Engineer: The target is a PAS domain-containing protein from Rhodothalassium salexigens, possibly a single domain of it.

Target sequence: MAHNDPDRAKRLAQLNAGLPGPAYRPLSEADARARVDLFDLAVRGFEVWQSLTGGGKSVRRRDFRPERFGSLLPHMALMVFEASPPDFFYKVFGEDQAMNVGFDLTGRRMSELVDGNVTDTAAGQALMTVLRWGRPHFLELEFTNANGVGKLAACAMLPLADDAGVEVCEVLSIARFVTVPVDRKRDPTRGERPPANGSM

Starting minibinder sequence: SSPFEEFMDDLLTMEAIYFNIMQSKEPISRETLELAIGFAEELLDVEPSPDPEERKIYDKVYKELEEMKEKLEKLLAKV

Computed backbone of the complex, before any changes:
Amino acid sequence: MAHNDPDRAKRLAQLNAGLPGPAYRPLSEADARARVDLFDLAVRGFEVWQSLTGGGKSVRRRDFRPERFGSLLPHMALMVFEASPPDFFYKVFGEDQAMNVGFDLTGRRMSELVDGNVTDTAAGQALMTVLRWGRPHFLELEFTNANGVGKLAACAMLPLADDAGVEVCEVLSIARFVTVPVDRKRDPTRGERPPANGSM
Amino acid sequence: SSPFEEFMDDLLTMEAIYFNIMQSKEPISRETLELAIGFAEELLDVEPSPDPEERKIYDKVYKELEEMKEKLEKLLAKV
């Protein structure tokens, strides 16, 4: 596939235009940096996370230093992956996350918010992508919050590996939220309560 | 950015497209399914990096892309 192929960009735009109300839209780090008004918090969080890698590809959970994030802390969520069935436990849920989602999820699981598999939600799918590939993930998520308000989360989702540095076991999310019109074309029955995590 | 980083960005885009198609309650047009299948085929045609660590990732990804493509082809057959 050709990098910077204008025909590719056109085909992707046409493809995206054919999707009824996509709730989950990944983007590159470069594109996130270009959209500073929306992704400023995500980029700042990524830069702090990157400084903790020591030039490597991931941060071990034992090397995670939440104090380094400073004023980002209210905009952050820290989620622990649980298997069988897949689920995410919210170890940390910042005040801004709670305000935008509609309640505080600290100490709760994503499965408490959805009917069915958490991986069938946009946020759950994005988190599984981080676990699978062990890479920073920039994205937009659209959802309807607990109060029925439409939200767009401009996120960075950042992997934290176990103490051996082998498997991604936790995901750190930093997000800015904006209020948007509710998209009635989305399937209201798929994990219908908004994910309450900072994956957004 | 490197060709590998671009491939990984494209993979994440493909996974999101696939998710959005598979979770849609509204019908997905034949044209949209054909574009999605085409994007998966473009990624399957990318030459793997000679770097041994990156190559391991390509092998895993190709298996997933084939699976996504097969599921999309089954949907297309029903349109």
């Amino acid at each position: 596939m050709a990098h910077n192929d204008p025909d590719r960009a056109k085909r992707l735009a046409q493809l995206n235009a054919g999707l009824p109300g996509p709730a989950y839209r990944p983007l590159s780090e470069a594109d996130a940096r270009a959209r500073v008004d929306l992704f400023d918090l995500a980029v700042r969080g990524f830069e702090v996370w990157q400084s903790l890698t020591g030039g490597g590809k991931s941060v071990r959970r034992r090397d995670f230093r939440p104090e380094r994030f400073g004023s980002l802390l209210p905009h952050m969520a820290l989620m622990v992956f649980e298997a069988s069935p897949p689920d995410f436990f919210y170890k940390v849920f910042g005040e801004d996350q709670a305000m935008n989602v509609g309640f505080d999820l600290t100490g709760r699981r994503m499965s408490e918010l959805v009917d069915g598999n958490v991986t069938d939600t946009a946020a759950g799918q994005a988190l599984m992508t981080v676990l699978r590939w062990g890479r920073p993930h920039f994205l937009e998520l659209e959802f309807t919050n607990a109060n029925g308000v439409g939200k767009l989360a401009a996120c960075a989702m950042l992997p934290l590996a176990d103490d051996a540095g082998v498997e991604v076991c936790e995901v750190l999310s930093i997000a800015r939220f904006v209020t948007v019109p509710v998209d009635r074309k989305r399937d209201p029955t798929r994990g219908e309560r908004p994910p309450a995590n900072g994956s957004m | 950015s490197s060709p590998f980083e671009e491939f990984m960005d494209d993979l994440l885009t493909m996974e999101a497209i696939y998710f959005n198609i598979m979770q849609s309650k509204e019908p997905i047009s034949r044209e949209t399914l054909e574009l999605a299948i085409g994007f998966a085929e473009e990624l399957l045609d990318v030459e793997p990096s000679p770097d041994p660590e990156e190559r391991k990732i390509y092998d895993k990804v190709y298996k997933e892309l084939e699976e996504m493509k097969e599921k999309l082809e089954k949907l297309l057959a029903k349109v």

Analyst: All structures and binding effects here are computed estimates that experiments would have to confirm.

Engineer: The binder's Glu70, in helix 3, makes no lasting contact with the target. Is the E70A variant a poorer binder than the starting design?

Analyst: No, it is predicted to be equivalent. Alanine makes no lasting contact either, so there is probably little to gain or lose. The starting design remains the running best.

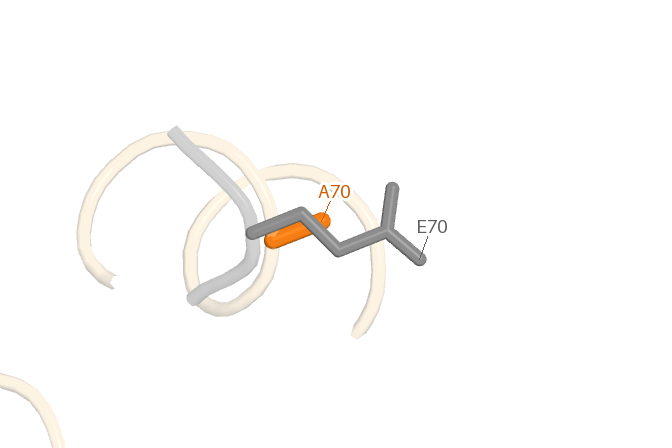
E70A, with no target residue near enough to draw; close-ups show the old side chain in gray, the new one in orange and target residues in blue. The close-ups each come from a single predicted structure, whose polar contacts are dashed; some don't hold up in repeat predictions, and the text doesn't count them.

Engineer: The binder's Glu6, in helix 1, rests against the target's His3. Tell me whether E6D leaves binding better or worse.

Analyst: Neither; predicted binding looks about equal. Aspartate still reaches His3, which suggests that this contact tolerates a shorter acid. Glu6 stays.

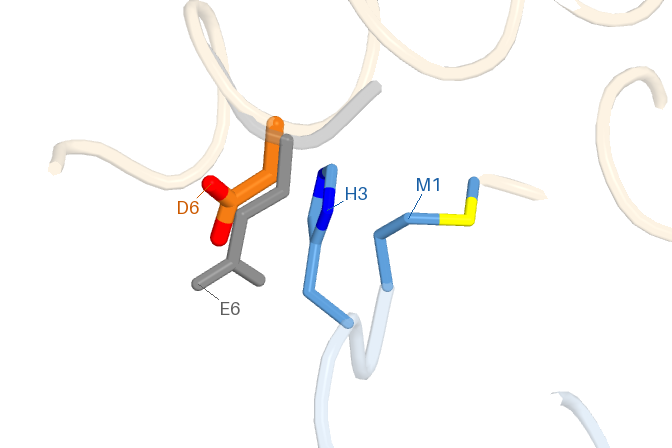
E6D with the target's Met1 and His3.

Engineer: Glu42, in binder helix 2, forms a salt bridge with the target's Arg11. Is E42D an upgrade or a downgrade?

Analyst: Neither; the prediction is a sideways move. Aspartate keeps the charge and the bridge, perhaps because the flexible arginine can make up the distance. The running best is unchanged.

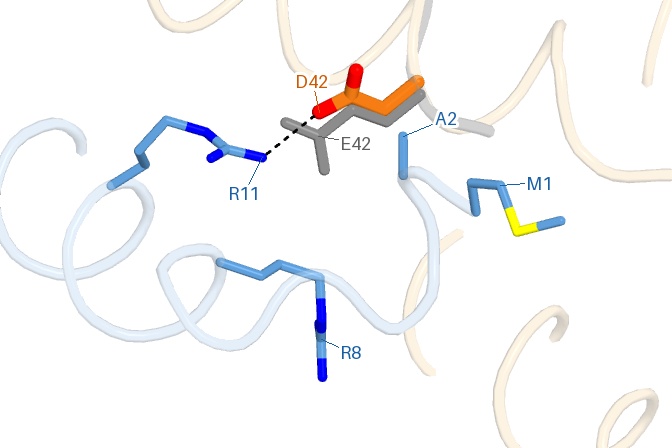
E42D with the target's Met1, Ala2, Arg8 and Arg11.

Engineer: Leu12, in binder helix 1, packs against the target's Thr129 and His137. Briefly: L12E and binding?

Analyst: It improves predicted binding, and this candidate becomes the running best. Glutamate keeps that packing while adding a salt bridge to the target's Arg135 and a hydrogen bond to His137. The likely gain comes from satisfying polar groups that leucine cannot bond with, even though the binder's Lys60 now sits near the target's similarly charged Arg132.

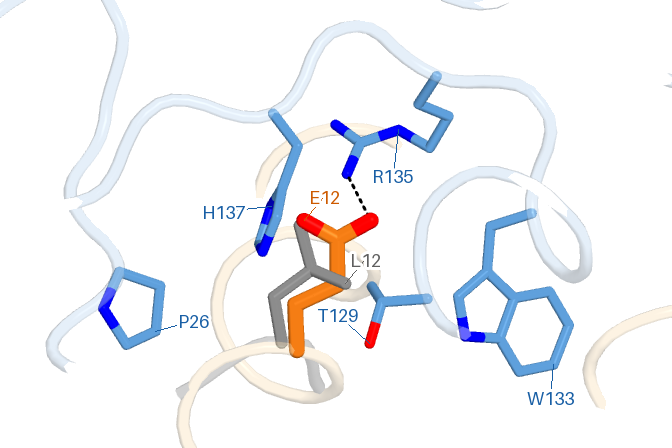
L12E with the target's Pro26, Thr129, Trp133, Arg135 and His137.

Engineer: Take that Lys60, in helix 3, close to Arg132. Does K60R compromise binding relative to the running best?

Analyst: No, it is predicted to match it. Arginine lies against the target's Trp133, and the close approach to Arg132 disappears. That looks helpful, so the contacts don't explain the lack of gain. Lys60 stays.

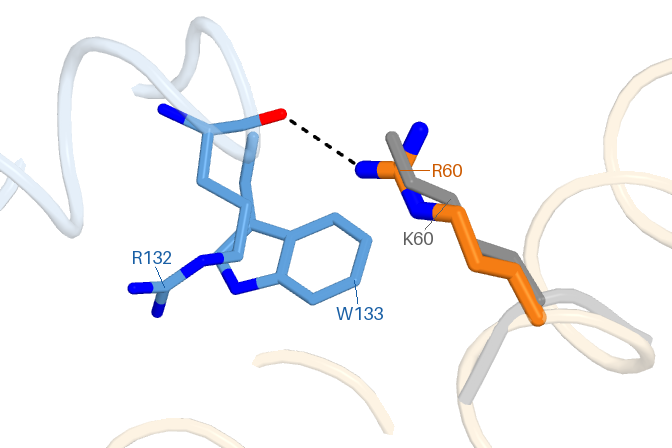
K60R with the target's Arg132 and Trp133.

Engineer: With Glu12 in place, the binder's Glu6 still touches the target's His3. Is the E6D variant a poorer binder in this background?

Analyst: No, it is again equivalent in the predictions. The His3 contact persists, so either acid seems adequate, and the substitution is not carried forward.

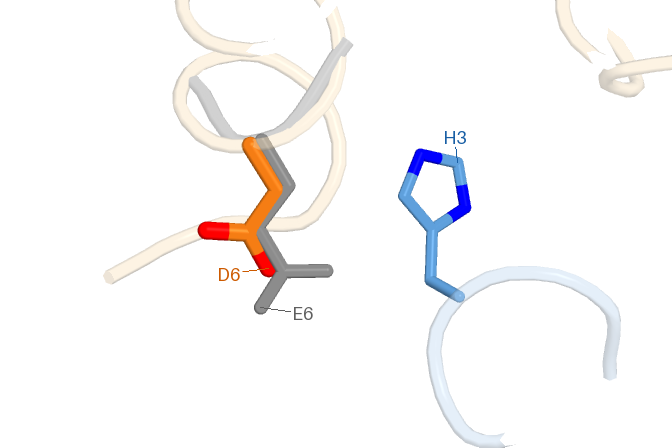
E6D with the target's His3.

Engineer: The binder's Glu12 packs against Thr129 and His137, bridges to Arg135 and hydrogen-bonds to His137. Tell me whether E12Q leaves binding better or worse.

Analyst: Worse, by prediction. Glutamine preserves the packing and the His137 bond, but offers Arg135 only a neutral hydrogen bond. A new salt bridge between the binder's Lys25 and the target's Asp187 doesn't make up for it. Since glutamine is nearly the same shape as glutamate, the charge is probably what matters. Glu12 stays.

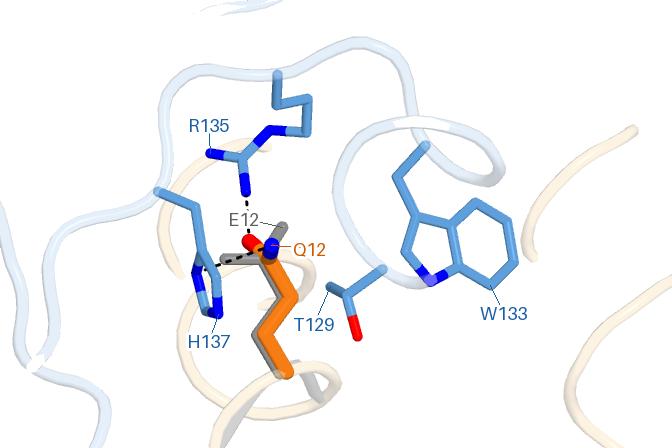
E12Q with the target's Thr129, Trp133, Arg135 and His137.

Engineer: Glu5, early in binder helix 1, also has a salt bridge to the target's Arg135. Is E5D an upgrade or a downgrade?

Analyst: Neither; computed binding moves sideways. The bridge survives, so the extra length of glutamate appears dispensable. The running best stands.

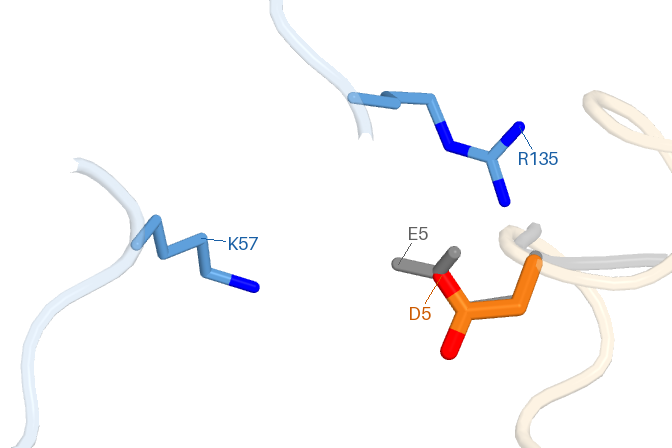
E5D with the target's Lys57 and Arg135.

Engineer: Back to the binder's Glu12, which meets Thr129, Arg135 and His137. Briefly: E12D and binding?

Analyst: No appreciable effect is predicted. Aspartate holds both the Arg135 bridge and the His137 hydrogen bond, while trading Thr129 for the target's Pro26. The binder's Asp9 also picks up contact with the target's Ser28. Both acids fare better here than leucine or glutamine, which supports charge as the explanation. Glu12 is retained.

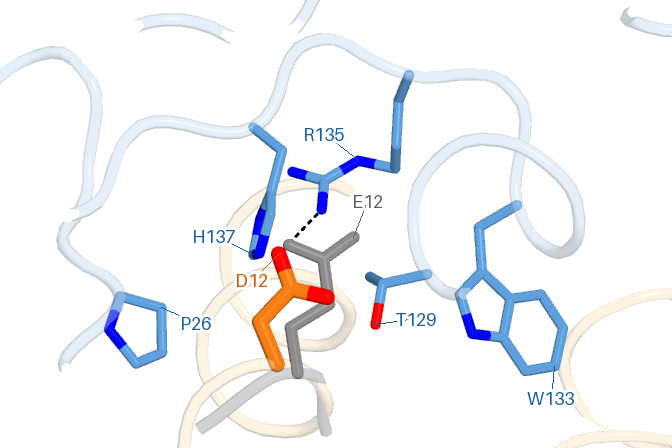
E12D with the target's Pro26, Thr129, Trp133, Arg135 and His137.

Engineer: Glu31, in binder helix 2, hydrogen-bonds to the target's Gln14. Does E31K compromise binding?

Analyst: No, it matches the running best in the predictions. Lysine only grazes Gln14, while the binder's Glu6 gains a backbone hydrogen bond to the target's His3 and the binder's Asp10 settles against that same histidine. Either the Gln14 bond is worth little or those gains offset it. Glu31 stays.

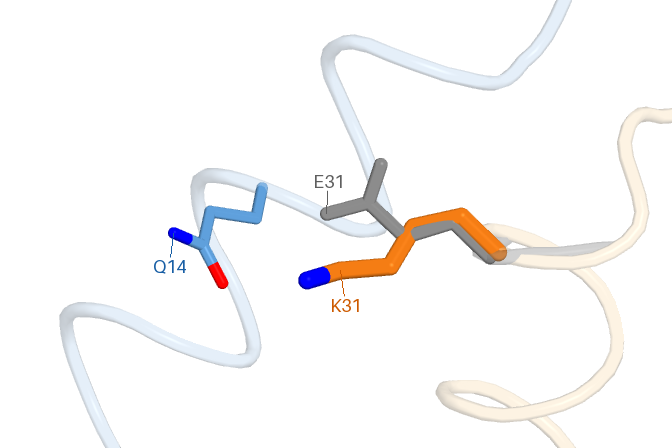
E31K with the target's Gln14.

Engineer: Val61, in binder helix 3, packs against the target's Trp133. Is the V61A variant a poorer binder than the running best?

Analyst: No, it is predicted to be a better binder, and it becomes the running best. Alanine hardly reaches Trp133, but the binder's Glu15 now packs against that ring, and its Ile17 meets the target's Leu19. The binder's Lys60 also no longer crowds Arg132. Removing the branched side chain may let the surrounding residues fit more comfortably around the tryptophan.

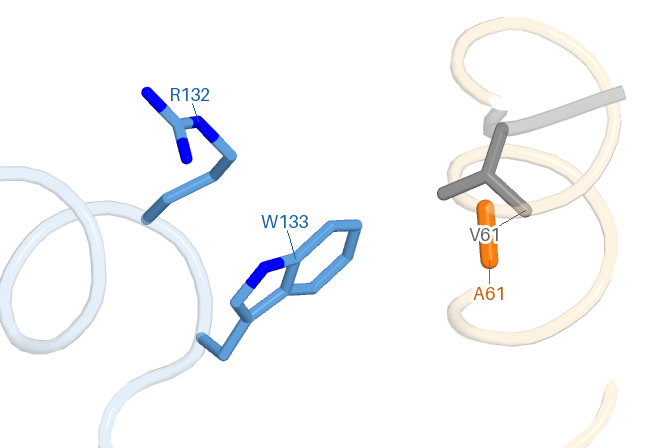
V61A with the target's Arg132 and Trp133.

Engineer: Asp9, in binder helix 1, touches the target's Ser28 and now forms a salt bridge with Arg135. Tell me whether D9A leaves binding better or worse.

Analyst: Predicted binding is worse. Alanine keeps the Ser28 contact but cannot pair with Arg135, and the binder's Glu12 loses its bridge to that arginine too. Asp9 may hold Arg135 where Glu12 can reach it, so it stays.

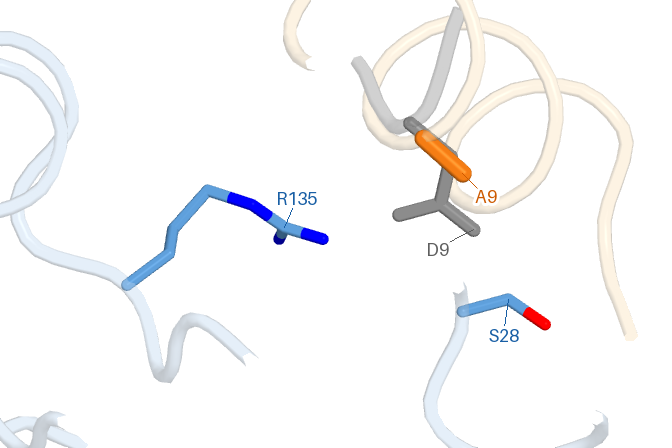
D9A with the target's Ser28 and Arg135.

Engineer: Ala16, in binder helix 1, sits against the target's Tyr24 and Pro26. Is A16I an upgrade or a downgrade?

Analyst: A large predicted downgrade. Isoleucine touches the same residues, but its neighbors suffer. The binder's Glu12 loses its packing and hydrogen bond with His137, and its Asn20 loses a hydrogen bond to the backbone of Tyr24. The added bulk probably props the helix away from the target. Ala16 stays.

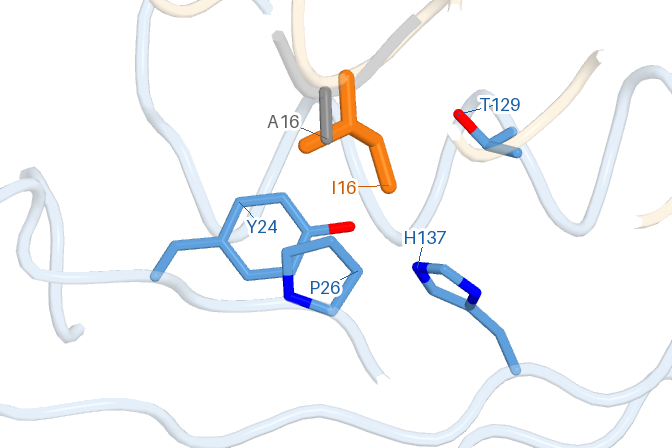
A16I with the target's Tyr24, Pro26, Thr129 and His137.

Engineer: Ala36, in binder helix 2, contacts the target's Leu15. Briefly: A36I and binding?

Analyst: Essentially no effect in the predictions. Isoleucine still meets Leu15. The binder's Asp10 and Thr13 gain contact with the target's Leu12, and its Glu12 with Trp133. Meanwhile its Glu6, Ile17 and Thr32 part from the target's His3, Leu19 and Gly18, respectively. This site seems to absorb extra bulk through shifts that roughly cancel. Ala36 is kept.

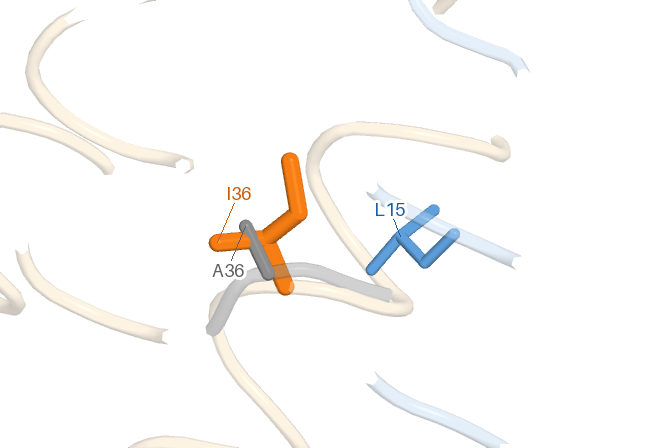
A36I with the target's Leu15.

Engineer: Phe39, in binder helix 2, packs against the target's Leu12. Does F39M compromise binding?

Analyst: No, it is a predicted improvement and becomes the running best. Methionine keeps Leu12 and also reaches the target's Arg8 and Arg11, while the binder's Asp10 packs against Arg8, Ala9 and Leu12. The contacts with His3, Leu19 and Gly18 that vanish with A36I vanish here too. A flexible hydrophobic chain may follow this target helix better than a rigid ring, lying along the nonpolar stems of the arginines.

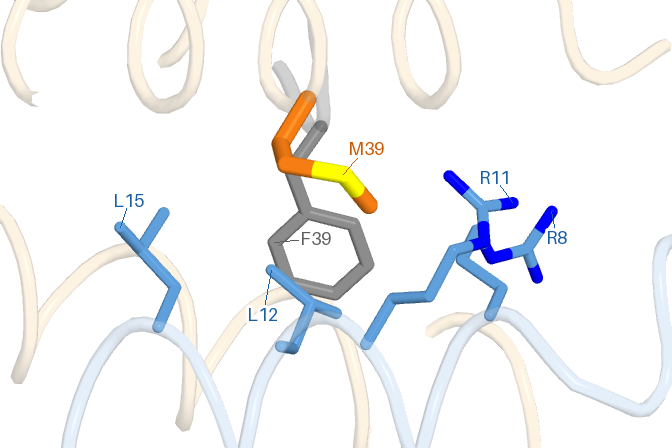
F39M with the target's Arg8, Arg11, Leu12 and Leu15.

Engineer: Which design is best overall?

Analyst: The one carrying L12E, V61A and F39M. It is predicted to bind far better than the starting design, with a confidently modelled interface.

Final sequence: SSPFEEFMDDLETMEAIYFNIMQSKEPISRETLELAIGMAEELLDVEPSPDPEERKIYDKAYKELEEMKEKLEKLLAKV

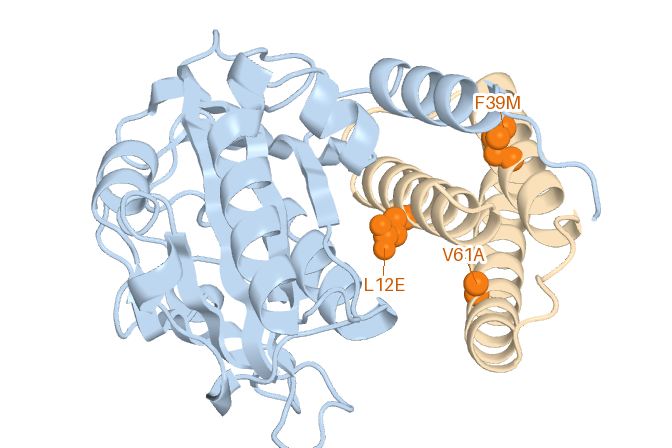
The whole final complex, with the target in pale blue, the binder in pale orange and the side chains that differ from the start as orange spheres.

Engineer: What does this target want from a binder?

Analyst: The predictions favor acids facing its arginines, above all Asp9 and either glutamate or aspartate at binder position 12, both paired with Arg135. The binder's Asp10 pairs with Arg8, Glu42 with Arg11, and Glu15 and Glu64 with Arg132. Acid length makes little difference wherever it is varied.

They also favor a close fit: alanine at binder position 16 against Tyr24 and Pro26, alanine at 61 near Trp133, and flexible methionine at 39 against the target's Arg8, Arg11 and Leu12. The binder's Met8, Leu11 and Ile57 cover Trp133, its Ile17 and Leu35 meet Leu15, and its Phe19 lies against Asp120 to Ala122 and Gln125, though no candidate tests these positions.

The changes to avoid, going by the predictions, are neutralizing binder positions 9 or 12 and, most of all, putting a bulky branched side chain at 16.